# A nanobody against a blue (type 1) copper domain-containing protein

Target, the blue (type 1) copper domain-containing protein from Halomicrobium zhouii: MAGCGGGGSSEPQGEVTAEVTLTEDEAFDPLRVHVAEGEAVRWINETGERRTVRANTEVDGSNEWELDLAIEAGETGAHTFQSSGVYSYHDAQDTHFLMCGAVAVGDTSEDDVGSLPCE

Starting nanobody (VHH), numbered sequentially along the chain: QVQLVESGGGLVQAGGSLRLSCAASGSLSSPWSMGWYRQAPGKQRELVAAISNNGFIIYADSVKGRFTISRDNAKNTVYLQMNSLKPGDTAVYYCNLSIRRRNKIEEYWGQGTQVTVSS

Computed backbone of the complex, before any changes:
């Protein structure tokens, strides 16, 4: 049985309209994405090990939010964003904190995302 | 090509304070992150605090309000002021420097500094 549809992530509630890859070089690619309110981002873990996408509300300009999304190697995870704003995150297991990203939601654009810790 | 010089550890009674420093010798190109991790016997190494070249700061929940990370950019040095120390803070503290080149992260670790908090 091929495991393509058997990934460890739950079905997202909103339509997935953006994808972010966790690369083997320990980066979120792309660094910034945009979705509309009610839409979801999917993270694809290509790093070869389990990674956790964690909300980082310490970044200026980020909305308060919670995420602690564990994604096994080769699997995906998703999150649906309900409200406009900027949602900053990082890889919780990354020892150097240069692996981070942000989602701009709704009326907020990618250009409205300020400087990120990993830039 | 980059070397880290750590100092400041030692033995202190509970409730006391210590200040750790870590100086990077060599060229630092943006983006970079410097910080402190700690490891107690039989436990995994864990983040204590980190600061990025953009000035973003992250603390582990267990040290928030007691520890303060700061930097002196002219000296490529970070400091960790540790106040209200508890026996549970006893660990070897490691300075970490991470530098992103293109899609490659270069990582440097210090040799570690023992902090022992007696009751």

All structures and outcomes described here were model-based predictions, and none was tested experimentally.

## CDR2 and the target's C-terminal loop

Round 1. I57T in the binder, compared with the starting design, produced equivalent predicted binding. I57 had only grazed target E58, and threonine made no steady contact, so this side chain probably contributed little. The starting design remained the incumbent, the best design so far and the basis for the next change.

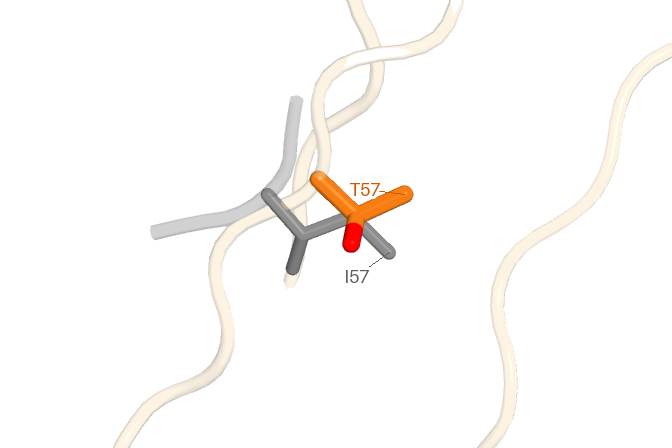
I57T, with no target residue near enough to draw; close-ups show the old side chain in gray, the new one in orange and target residues in blue. The close-ups each come from a single predicted structure, whose polar contacts are dashed; some don't hold up in repeat predictions, and the text doesn't count them.

Round 2. When the binder took on F56V, its modelled engagement with the target was preserved. Phenylalanine had rested against target V59 and P117, whereas valine lay against S115, L116 and P117. Binder I58 and I105 gained contacts while binder P31 lost its own, shifts that may have cancelled out. F56 stayed.

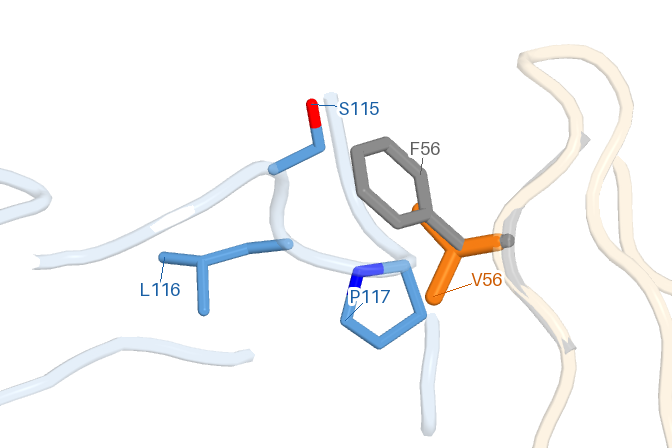
F56V with target S115, L116 and P117, the old binder laid onto the new pose.

Round 3. Once N53R was in the sequence, predicted affinity was higher. Both side chains merely brushed target E119, and binder P31 lost contact with target C118, so the contacts did not explain the gain. A positive charge near the acidic end of the target may have helped. N53R was carried forward.

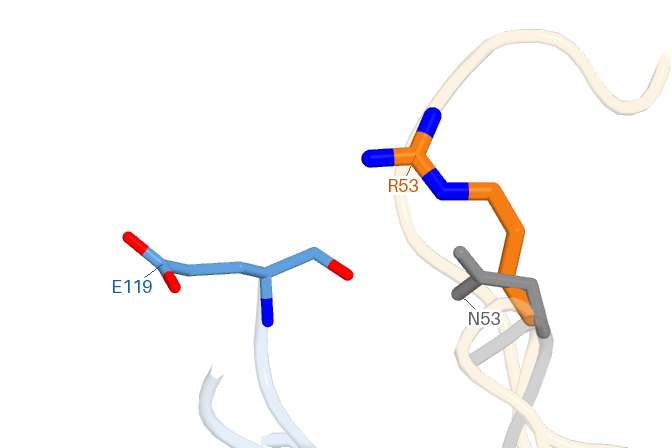
N53R beside target E119.

## CDR3 beside target H96

Round 4. Compared with the incumbent, E107D gave equivalent computed binding. Glutamate and the shorter aspartate both made only marginal contact with target H96, and the charge was the same, which plausibly left little to alter. The change was not kept.

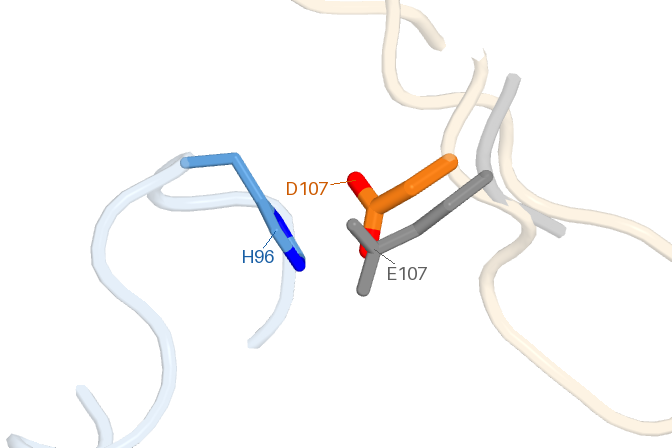
E107D beside target H96.

Round 5. With N96S, the binder's engagement was predicted to be preserved. Asparagine had both hydrogen-bonded to target H96 and packed against it. Serine retained just the hydrogen bond, suggesting that the polar contact mattered more than the extra bulk. The incumbent kept N96.

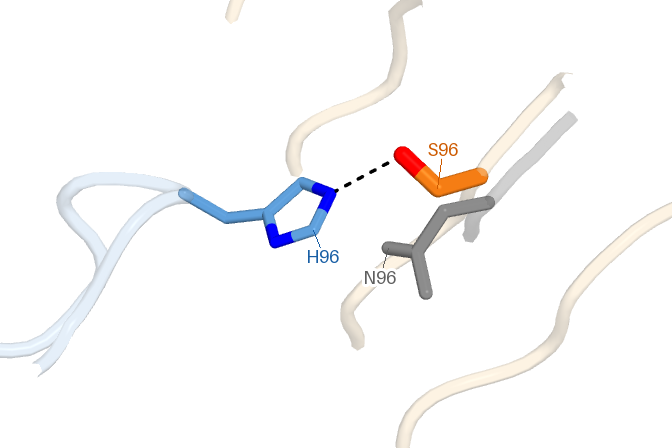
N96S beside target H96.

## CDR1 and position 56 of CDR2

Round 6. Once P31Y was in place, predicted affinity was far lower. Proline had sat against target E119, but tyrosine found no stable partner. Binder F56 and K64 also lost hold of target E58, despite some new CDR2 packing elsewhere. CDR1 may have depended on proline's compact, rigid ring, and P31 stayed.

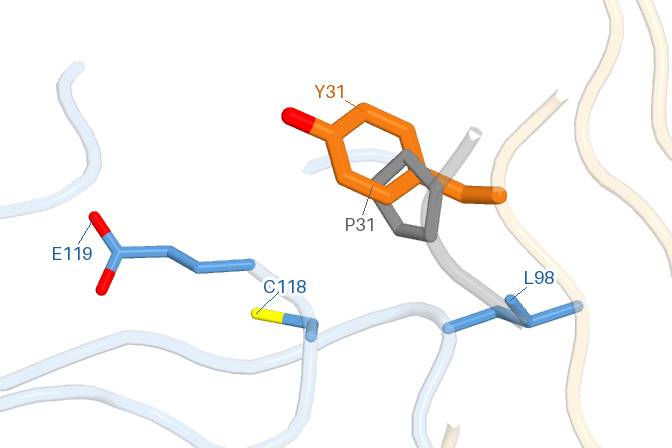
P31Y with target L98, C118 and E119.

Round 7. P31D produced much looser predicted binding than the incumbent and was dropped. The variant could not be placed reliably on the target, leaving no new contacts to read. Beyond the loss of proline's shape, repulsion between aspartate and target E119 may have contributed.

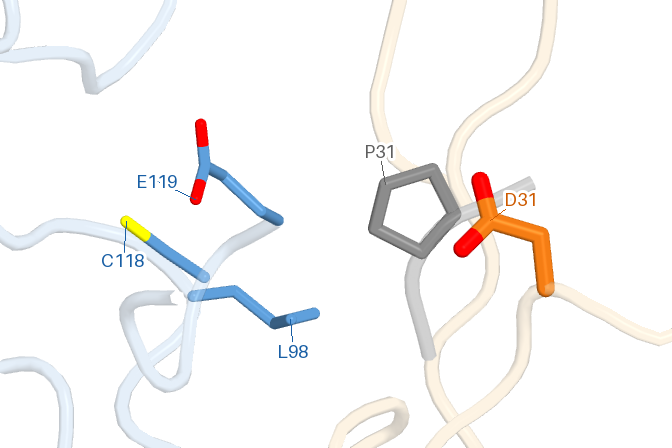
P31D laid onto the earlier design's pose, with target L98, C118 and E119.

Round 8. When the binder took on F56D, its modelled engagement was severely impaired. In the incumbent, the ring spanned target E58, V59, F97 and P117. Aspartate reached only F97, and the salt bridge from binder K64 to target E58 disappeared. A short, charged side chain was probably ill suited to a largely hydrophobic patch with an acidic edge. F56 was retained.

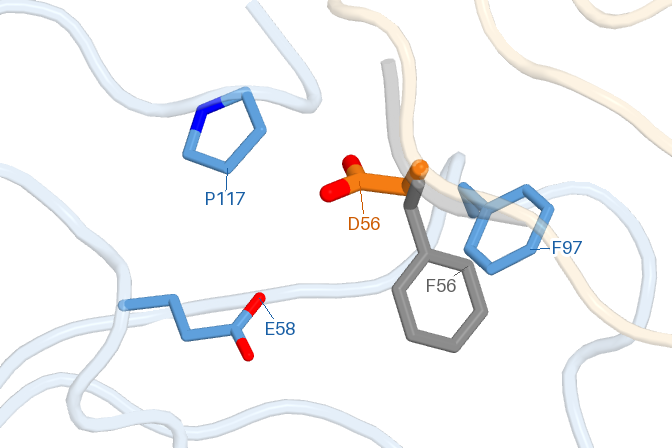
F56D with target E58, F97 and P117, the old binder laid onto the new pose.

Round 9. With P31H in the sequence, computed affinity was far lower. Histidine kept the contact with target E119 and even hydrogen-bonded to the backbone of target C118. As with tyrosine, however, binder F56 and K64 lost target E58, suggesting that replacing proline disturbed the fit beyond CDR1. The change was discarded.

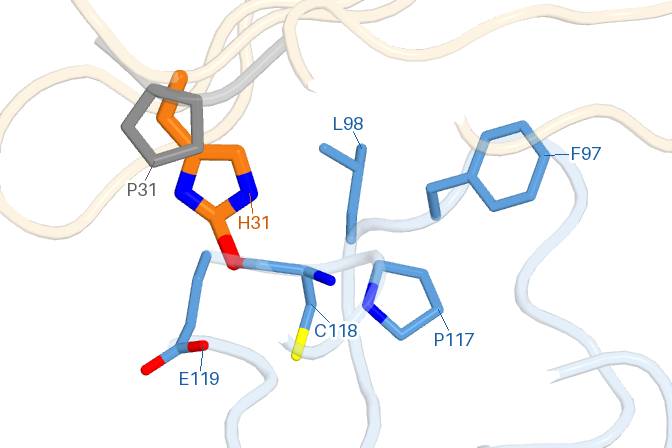
P31H with target F97, L98, P117, C118 and E119.

Round 10. S33D, compared with the incumbent, gave much looser predicted binding. Serine had nestled against target H96 and hydrogen-bonded to its backbone, while the variant yielded no trustworthy pose. Aspartate is larger, charged and normally unable to donate a side-chain hydrogen bond, any of which could have been costly here. S33 stayed.

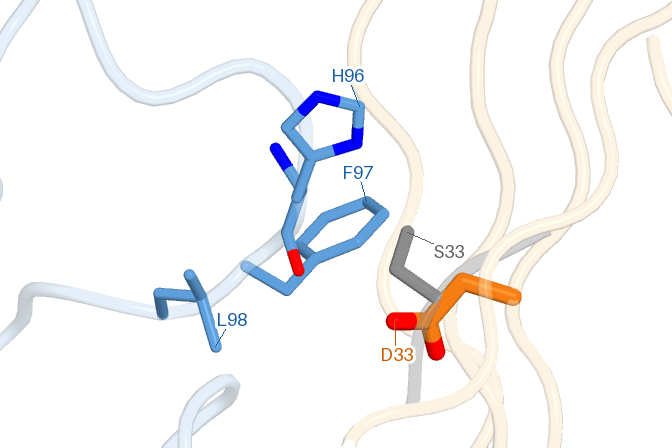
S33D with target H96, F97 and L98.

Round 11. On taking F56L, the binder was predicted to engage the target less well. Leucine touched the same target residues as phenylalanine, and binder P31 and N54 gained contacts, so the contact pattern did not account for the decline. The broad aromatic ring may have covered the patch more fully. The incumbent stood.

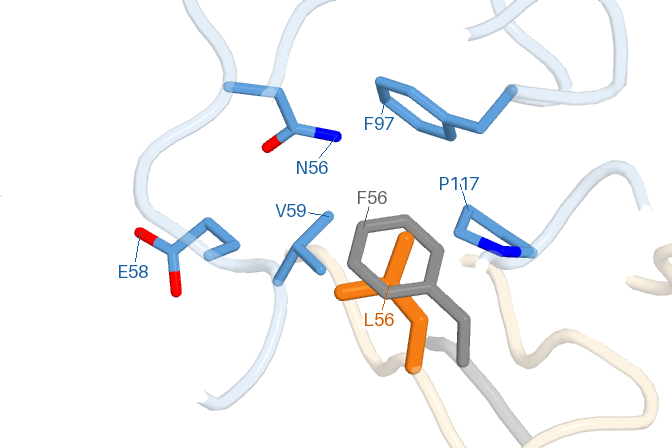
F56L with target E58, V59, F97 and P117.

## Around target L98 and P117

Round 12. Once I105W was introduced, expected affinity was far lower. Tryptophan leaned on target L98 as isoleucine had, but binder R100 lost its hydrogen bonds to the backbone of target E26 and L98. The bulky indole probably displaced this CDR3 neighbor, and I105 was kept.

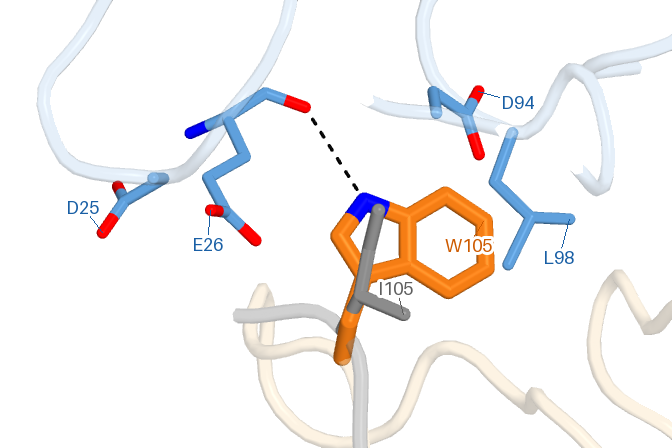
I105W with target D25, E26, D94 and L98.

Round 13. F56V, now made in a binder carrying N53R, produced looser predicted binding than the incumbent. Valine held target P117 but gave up E58, V59 and F97, and new packing by binder A50 and S52 apparently did not compensate. The same change had been neutral in round 2, when the ring had a narrower footprint, so its cost seemed to depend on the surrounding design. F56 stayed.

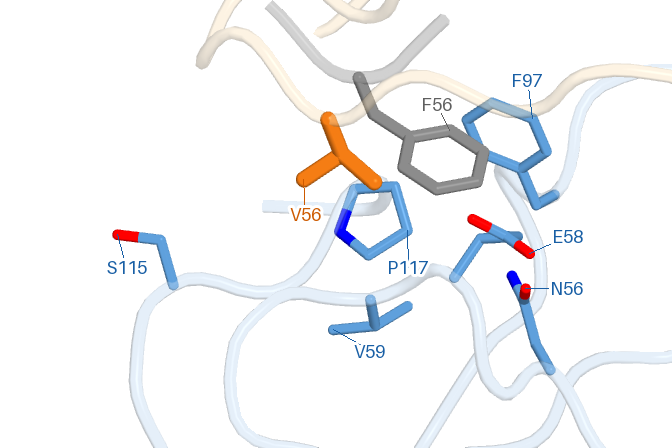
F56V with target E58, V59, F97, S115 and P117.

Round 14. When the binder took on R100P, its predicted engagement was greatly impaired. Arginine had hydrogen-bonded to the backbone of target D25, E26 and L98, and no dependable complex emerged without it. Proline cannot donate such bonds and may also have bent CDR3. The change was rejected.

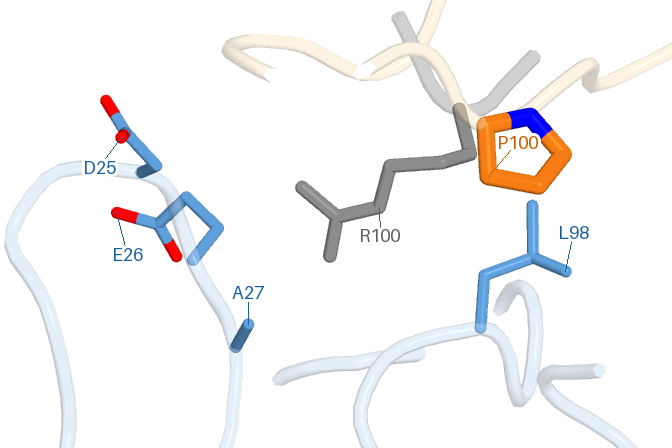
R100P with target D25, E26, A27 and L98.

Round 15. With S52N in the sequence, computed affinity was higher. Serine had scarcely reached target P117, whereas asparagine hydrogen-bonded to the backbone of target F97 and P117, and binder N54 also settled against P117. Bridging these loops with a longer side chain apparently outweighed the loss of the binder's S33 hydrogen bond and K64 salt bridge. S52N joined N53R in the incumbent.

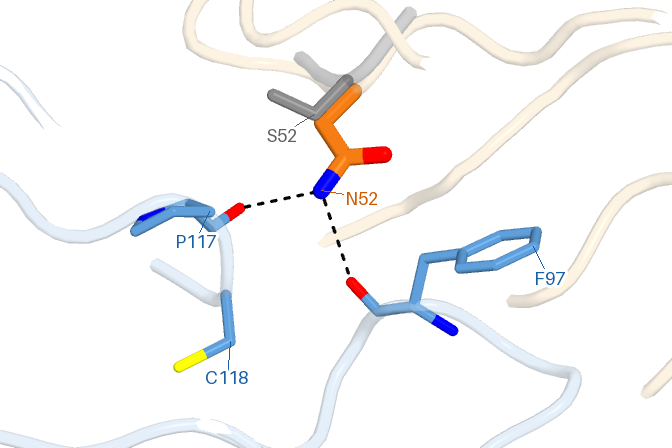
S52N with target F97, P117 and C118.

## The target loop from T95 to L98

Round 16. S98G in the binder produced tighter predicted binding than the incumbent. Serine had pressed against target H96, while glycine only skimmed H96 and L98. New hydrogen bonds linked the backbone of binder I105 to target E26, and binder E107 to target H96. Removing the side chain may have given CDR3 the room or flexibility to seat better. S98G was carried forward.

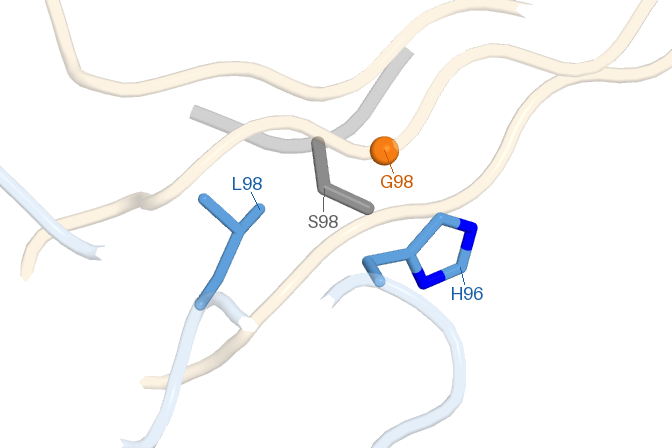
S98G with target H96 and L98.

Round 17. When the binder took on I58R, its modelled engagement was enhanced. Arginine preserved isoleucine's packing against target F97 and added hydrogen bonds to the backbone of target T95 and H96. Its aliphatic stem likely stood in for isoleucine while its guanidinium group reached backbone carbonyls. I58R entered the incumbent.

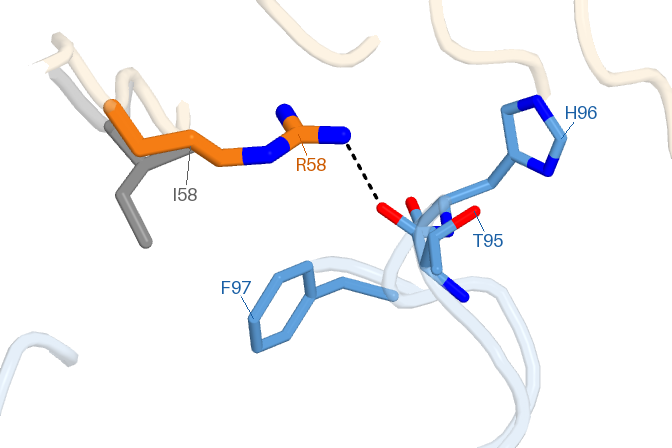
I58R with target T95, H96 and F97.

Round 18. Once I105S was in place, predicted affinity was far lower. Serine kept the main-chain hydrogen bond to target E26 but lost the packing against target L98. Binder R100 gained contact with L98, yet binder N52, R58 and R100 all lost bonds to the target backbone. Together with I105W, this suggested that a medium-sized hydrophobic side chain supported the surrounding network. I105 stayed.

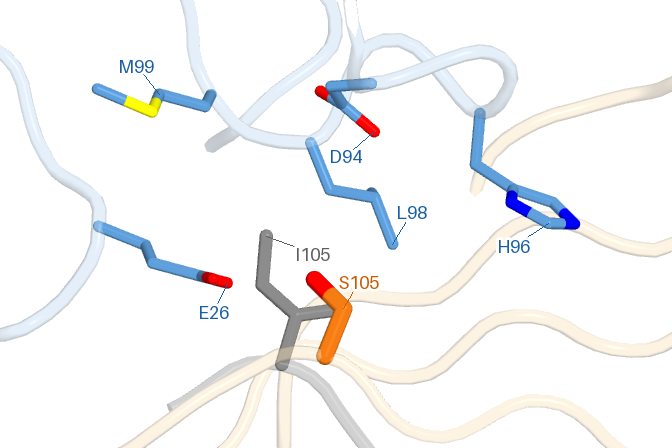
I105S with target E26, D94, H96, L98 and M99.

Round 19. G98Q, compared with the incumbent, gave much looser computed binding. Glutamine lay against target H96, which glycine had hardly touched, and binder S33 and Y37 gained hydrogen bonds to that histidine. Binder R58 and E107 lost theirs, however. As with serine here, a side chain seemed to obstruct a more favorable arrangement around H96. G98 was retained.

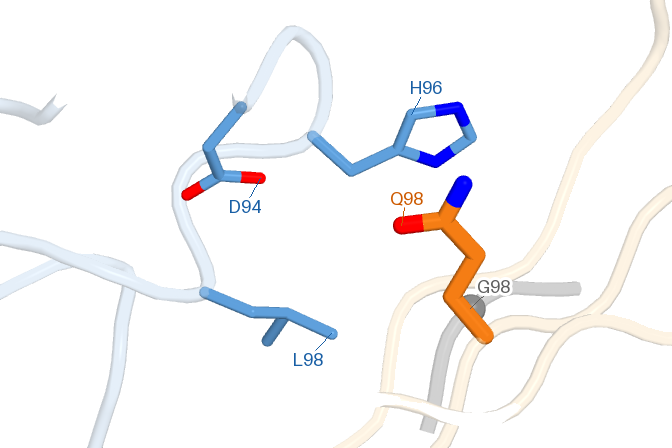
G98Q with target D94, H96 and L98.

## The interface as a whole

The best design overall carried S52N/N53R/I58R/S98G. It had a confidently modelled interface and was predicted to bind far better than the starting nanobody.

Final sequence: QVQLVESGGGLVQAGGSLRLSCAASGSLSSPWSMGWYRQAPGKQRELVAAINRNGFIRYADSVKGRFTISRDNAKNTVYLQMNSLKPGDTAVYYCNLGIRRRNKIEEYWGQGTQVTVSS

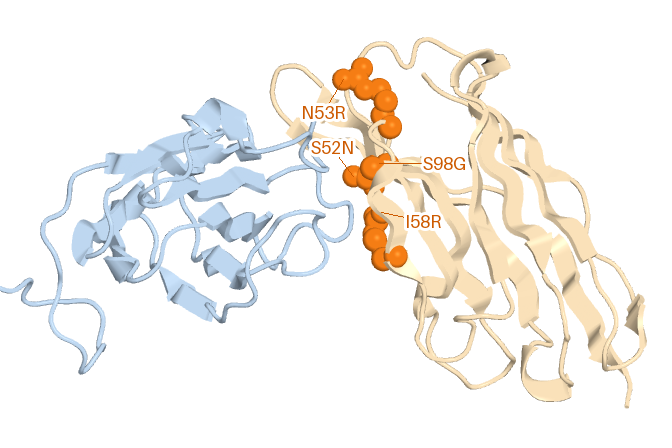
The final complex, with the target in pale blue, the binder in pale orange and the side chains that differ from the start as orange spheres.

The predictions favored a binder that donated hydrogen bonds to the target's exposed backbone. In the final design, binder N52 reached target H96, F97 and P117, binder R58 reached target T95 and H96, and binder R100 reached target D25, E26 and L98. Binder N54, never varied, bonded to target S115 and L116. Arginine was also preferred to asparagine at binder position 53, possibly for its charge.

Around these bonds, the predictions favored closely fitted nonpolar side chains: an aromatic F56 over target V59, F97 and P117, a medium-sized I105 against target L98, and a compact P31 against target C118 and E119. Beside target H96, they favored a small, neutral serine at binder position 33 and glycine at 98. Binder positions 57, 96 and 107 tolerated the modest changes tried, although E107 formed its hydrogen bond only later.

The changes to avoid, by these predictions, were aspartate at binder positions 31, 33 or 56, aromatic replacements for P31, smaller side chains at 56, proline at 100, a much larger or a small polar residue at 105, and added bulk at 98. Several of these gained or kept local contacts while breaking others, so the favored side chain was one that also suited the rest of the interface.